Q: A tryptophan stands out on the strands of this site on single-stranded DNA-binding protein from Enterobacterales. What does a 63-residue minibinder put against it?

Target: MAQRGLNKVCLIGFVGQDPEICYTADKQPVAVFSVATGDSWKDKETGETKERTQWHRIVVYNKLAEIAAAHLKKGTQVYLEGRLQVRKWLDSIGAERQSTEVVVDINGMLQMLGKSEEGKNTRDESGDERNAEE

Starting binder: NDEEEFERFLERMAKEGGEDEEMAYMMMWNILAAEGFDLPPDEEMSFAELFELFRAYLERRRQ

Backbone model:
């Protein structure tokens, strides 16, 4: 059946916990982590700045999963593209749950935007590709 | 070993409940789906049922 509609999510945010990774029997990696995004606005009644954090559950497949596990840590800023997946389930005490996750697979994207432990980050260099860094 | 450590992680997450349990469910579900298991997202499979399926999957892949 041909696909109908568009299911695409783009997020820029901060990793909440180090990713967990596991491999299938065919050595296909799957990694999971969370990403925080923030909003701020002025309260119409008080004029005070309000802030809200939203947490997103991320599943990453294949090579991107290994990249995520190897390079992402709590606090790493990322850009990602994926699709929404919604699931219903019963938790261990029998309560009904509905979970939404963003799936990043071969059709998606995951990029680190900030600092990493490697420390080799491209900054506002004027496009001069000199090997001056050590 | 990494598989044994991961299985213990899942068991601990199940005991903690809440968001930890949800993360464990998410990971198990997506691993099984990647293996080709038929896991319709609209059927309310319990954590216990999915965990048993996942443990059986891990036992089989060790063979």

A: Binder helix 2 meets that tryptophan, W89, and lies across the neighboring strands. The following loop pairs its backbone with target K88 and L90, while helices 1 and 3 add flanking contacts. All structures and binding changes here are computed predictions, not observations.

Q: Call the best design so far the template. Mutations are always the binder's, and the residues they touch are the target's. N30 rests against V59 and hydrogen-bonds to Y61, Q85 and E101. How does N30→H look for binding?

A: Promising: predicted binding improves, and this becomes the template. Histidine keeps the packing and the bonds to Y61 and E101, losing the one to Q85. Its ring may fill this partly polar spot better, though binder R12 also gains a salt bridge to target E20.

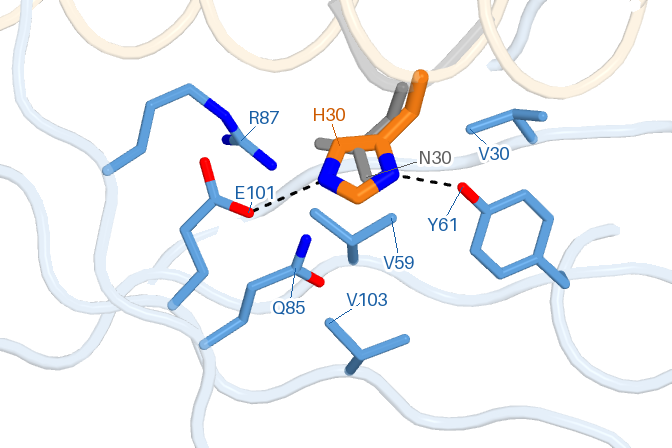
N30→H beside target V59, Y61 and E101, with the old side chain gray, the new one orange and target residues blue. Dashes in these pictures mark polar contacts in a single prediction; the text counts only contacts that most of the models share.

Q: E21 touches W89, D91 and S92; M27 covers E20 through C22, V30 and V32; E44 meets K88; Y57 bonds to A25's backbone. Does E21→A/M27→L/E44→K/Y57→L improve or worsen binding?

A: It worsens it in the model. K44 gains a salt bridge to target E96, but A21 and L57 lose steady contact and L27 covers less. Those losses plausibly outweigh the new charge pair.

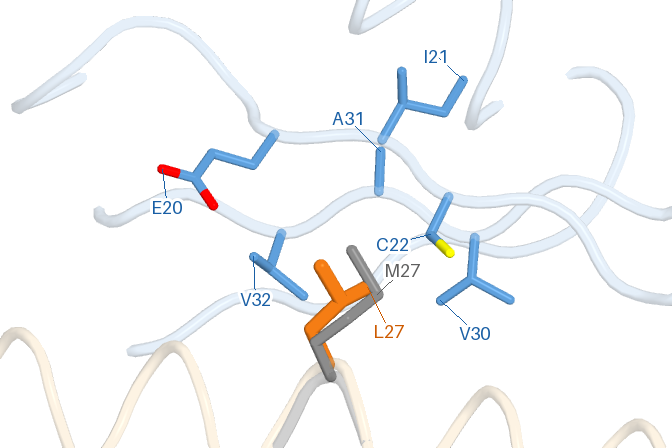
M27→L near target C22, V30 and V32.

Q: E22 forms salt bridges with R57 and R97, bonds to S99 and touches W89. Y57 bonds to A25. Is E22→A/Y57→F bad news?

A: Neither good nor bad, as predicted, so the template stays. A22 keeps only W89, and F57 leans on T24. A new backbone hydrogen bond from binder G18 to target R97 may partly compensate.

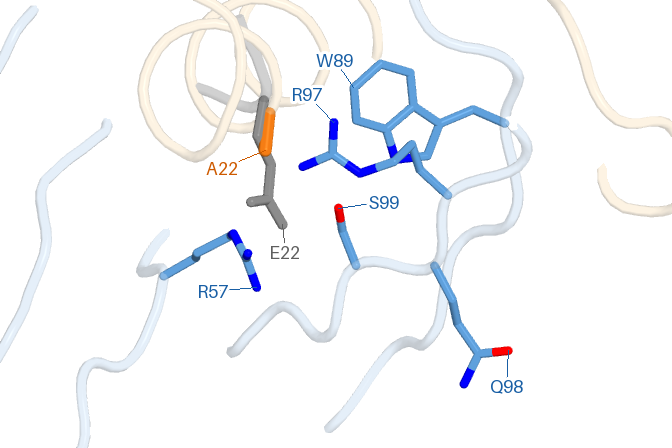
E22→A near target R57, W89, R97 and S99.

Q: E5 grazes I21, F9 meets E20, Y25 lies against R87 and W89, and E35 touches T24 and bonds to A25's backbone. Does E5→H/F9→P/Y25→R/E35→L lose or gain affinity?

A: It loses a great deal of predicted affinity, with no reliable bound arrangement. Proline may disrupt helix 1, arginine may repel target R87, and leucine cannot make glutamate's hydrogen bond, but the effects cannot be separated.

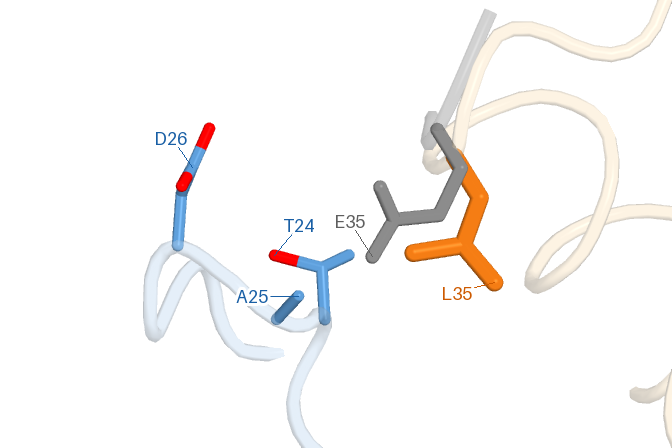
E35→L, laid onto the template's pose, near target T24, A25 and D26.

Q: F6 touches C22, M27 covers the patch around it, I31 meets C22, Y23 and V30, and E44 lies against K88 near E96. Does F6→M/M27→L/I31→V/E44→P hold on more tightly?

A: Seemingly yes, by prediction, and all four carry forward. M6, L27 and V31 still meet target C22. P44 spans K88, W89, L90 and E96, and binder P41 regains a backbone bond to K88. Proline may steady the loop while removing repulsion from E96, although no mutation earns the credit alone.

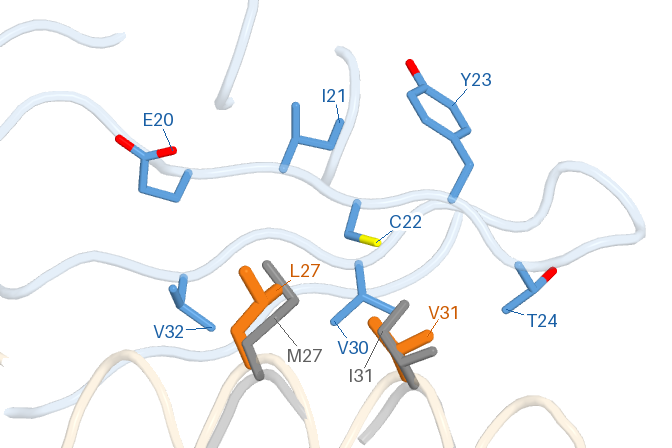
M27→L/I31→V near target C22, V30 and V32.

Q: M6 and V31 both touch C22, and V31 also meets V30. Explain what M6→L/V31→Y does.

A: It impairs modelled binding. L6 only brushes C22, Y31 trades V30 for Y23 and T24, and binder Y57 loses its bond to A25. Tyrosine may be too bulky here.

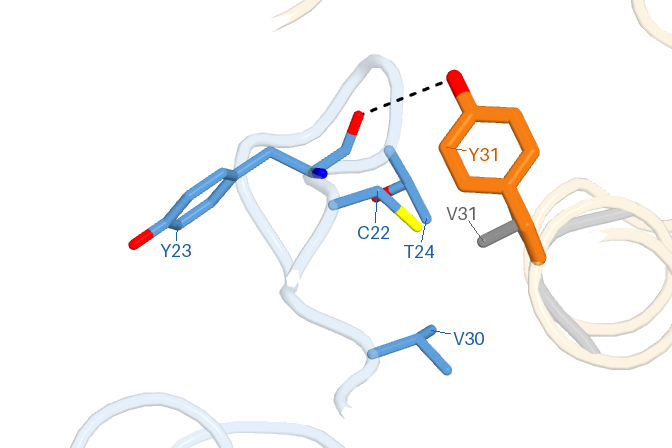
V31→Y near target C22, Y23, T24 and V30.

Q: W29 rests on R87, and Y57 bonds to A25. How does W29→Y/Y57→L look?

A: Unremarkable, with predicted binding about unchanged, so neither is kept. Y29 still meets R87, suggesting another aromatic ring can serve, and L57 touches A25 without the hydrogen bond.

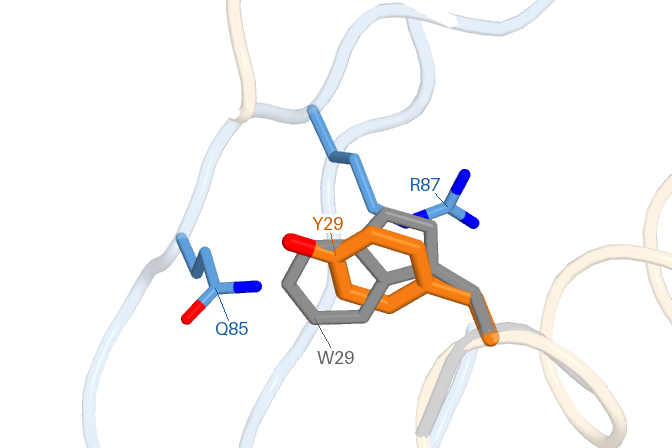
W29→Y beside target Q85 and R87.

Q: E21 lies against W89, and S46 against L90. Does E21→S/S46→G improve or worsen binding?

A: The prediction worsens. S21 has no lasting contact, and G46 hardly reaches L90. Both remove packing around the target's tryptophan, and glycine may also loosen the loop.

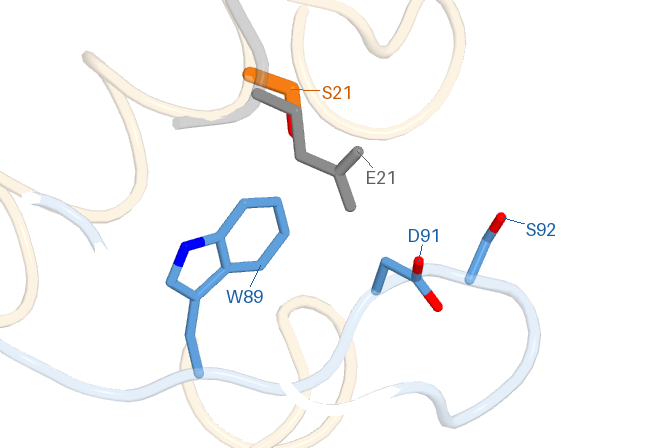
E21→S near target W89, D91 and S92.

Q: E43 only grazes K88. Is E43→Q bad news?

A: No, it is computed to be neutral, and the template stays. Q43 makes no steady contact, so charge here probably matters little.

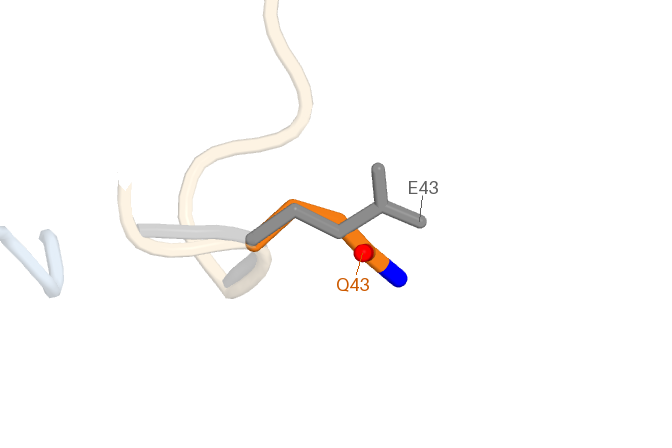
E43→Q, with no target residue close enough to draw.

Q: M23 touches V32, F33 and R57; L27 meets C22, V30 and V32; E35 engages T24 and A25; S46 meets L90. Does M23→F/L27→V/E35→M/S46→K lose or gain affinity?

A: Expected affinity falls sharply. The binder cannot be placed with confidence, so contacts offer no explanation. A rigid ring at 23 and a shorter, branched residue at 27 might spoil the fit of helix 2.

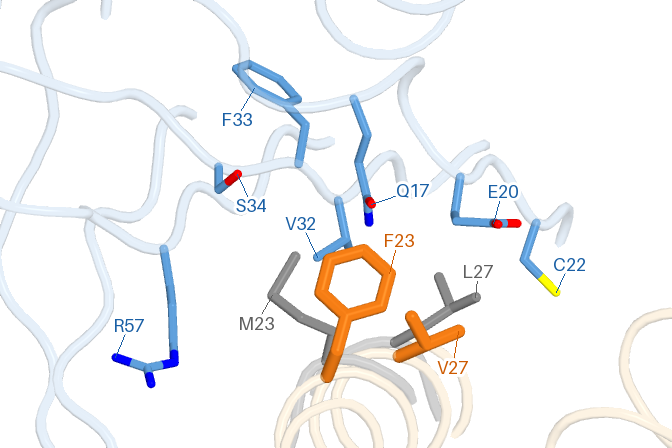
M23→F/L27→V near target C22, V32, F33 and R57.

Q: W29 rests on R87, and F47 pairs its backbone with L90. Does W29→K/F47→V hold on more tightly?

A: Seemingly not; its modelled grip loosens. V47 keeps the backbone bond and adds contact with W89 and D91. K29 puts positive charge beside target R87, and binder E21 now sits near target D91, so repulsion is a likely cost.

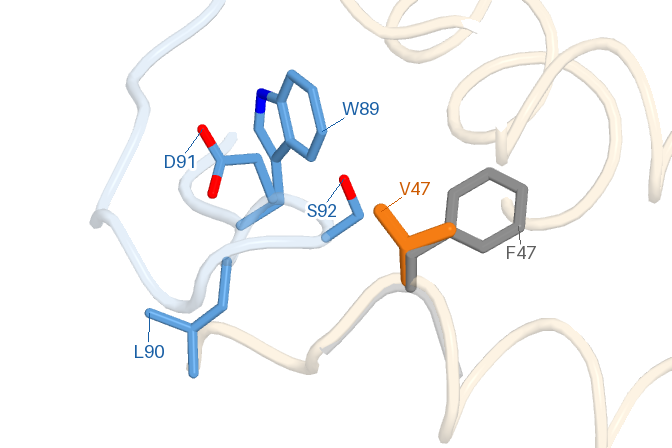
F47→V near target W89, L90 and D91.

Q: E21 touches W89, while H30 sits against V59 and bonds to Y61 and E101. Explain what E21→Y/H30→I does.

A: It severely impairs predicted binding, leaving no trustworthy pose. Isoleucine cannot supply histidine's hydrogen bonds, a plausible cause, though tyrosine's bulk at 21 may contribute.

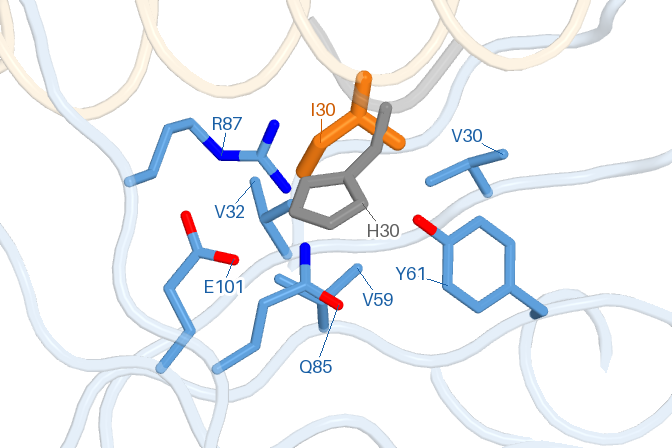
H30→I near target V59, Y61 and E101.

Q: F9 meets E20, M23 covers V32, F33 and R57, E43 grazes K88, and F47 pairs with L90. How does F9→A/M23→A/E43→N/F47→A look?

A: Poor; computed binding deteriorates greatly. A9 and N43 lack steady contacts, and A23 scarcely reaches V32 and R57. A47 keeps its backbone bond to L90, but binder M45 loses its own. Removing three large hydrophobic side chains probably costs interface packing and may destabilize the binder.

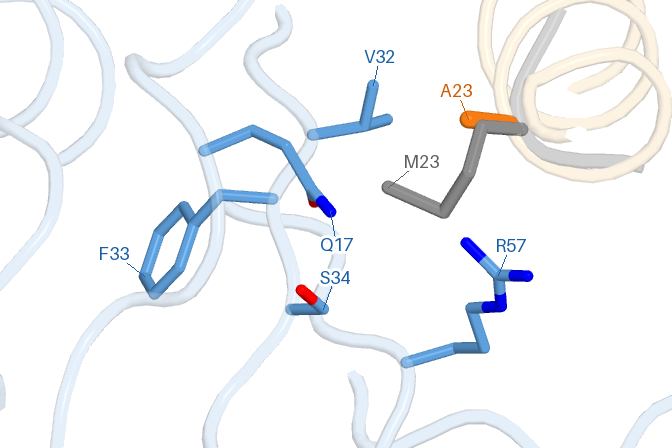
M23→A near target V32, F33 and R57.

Q: Y25 lies against R87 and W89, and L27 against C22, V30 and V32. Does Y25→T/L27→Y improve or worsen binding?

A: Neither; it looks neutral in the model and is not kept. T25 bonds to R87 and still touches W89. Y27 leaves V30 but bonds to the backbone of I21 and C22. New polar contacts may balance lost packing.

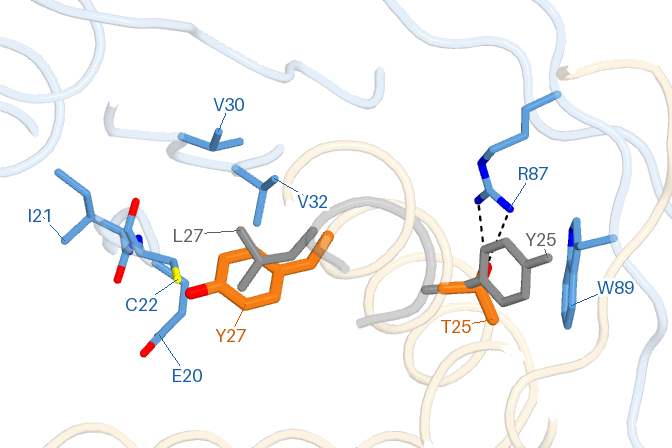
Y25→T/L27→Y near target I21, C22, R87 and W89.

Q: F9 rests on E20, and E43 brushes K88. Is F9→L/E43→Q bad news?

A: No, it is good news for predicted binding, and both carry forward. L9 keeps E20, while Q43 has no steady partner. Binder M13 and L27 now reach E20, and M6 reaches Y23, though V31 leaves C22. Since E43→Q alone is neutral, leucine probably drives the gain, perhaps by letting helix 1 settle closer.

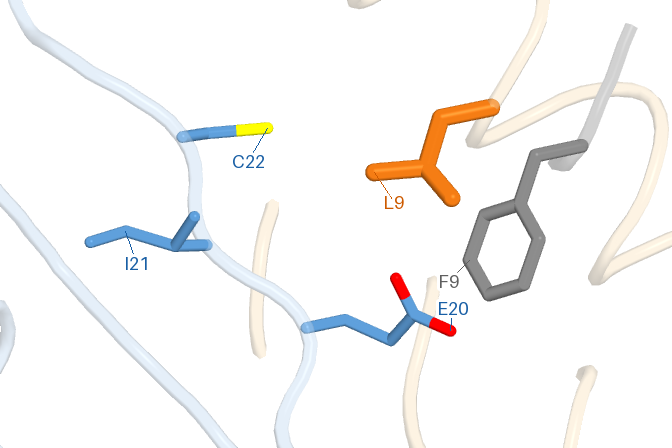
F9→L near target E20, I21 and C22.

Q: M6 touches C22 and Y23; L27 covers E20, C22, V30 and V32; E35 engages T24 and A25; P44 spans K88 through L90. Does M6→R/L27→R/E35→L/P44→R lose or gain affinity?

A: It loses heavily in predicted affinity, and no dependable pose emerges. Arginines at 6 and 27 would press charge onto a largely nonpolar patch, and losing the proline and E35's hydrogen bond may add to the cost.

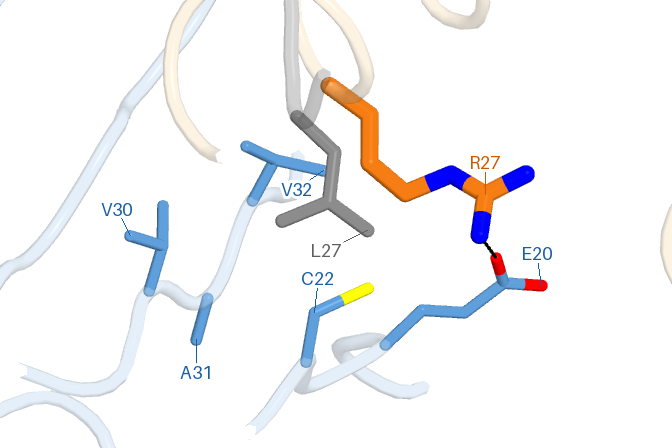
L27→R near target E20, C22, V30 and V32.

Q: Which design comes out best overall?

A: The one carrying F6→M/F9→L/M27→L/N30→H/I31→V/E43→Q/E44→P. It is predicted to bind far better than the start, with a confidently modelled interface.

Its sequence: NDEEEMERLLERMAKEGGEDEEMAYMLMWHVLAAEGFDLPPDQPMSFAELFELFRAYLERRRQ

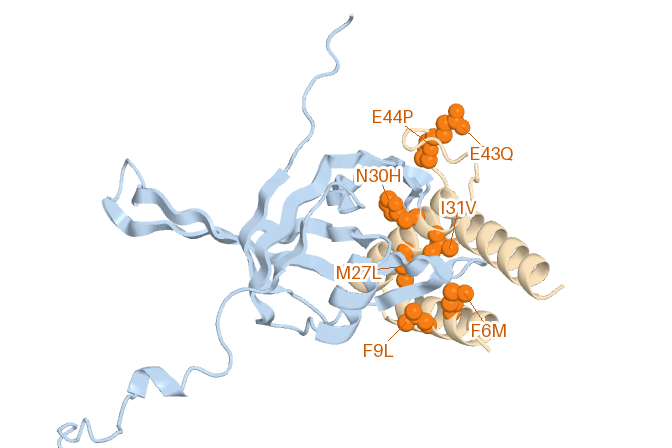
The final complex, with the target pale blue, the binder pale orange and side chains that differ from the start as orange spheres.

Q: What does this target want from a binder?

A: The predictions favor moderately sized hydrophobic side chains at binder positions 6, 9, 23, 27 and 31, over and around target C22, V30 and V32, with M26 alongside. Position 30 does best with histidine, which both packs and hydrogen-bonds near Y61 and E101. An aromatic residue at 29 suits target R87, and a loop with proline at 44 suits backbone pairing on either side of W89.

They disfavor lysine facing R87, proline within helix 1, arginine on the nonpolar patch, and trimming several large hydrophobic residues to alanine. Every variant replacing binder E21 or E35 also fares worse. These warnings all come from combined mutations, so individual blame is uncertain. Binder positions 22, 43 and 57 appear more forgiving.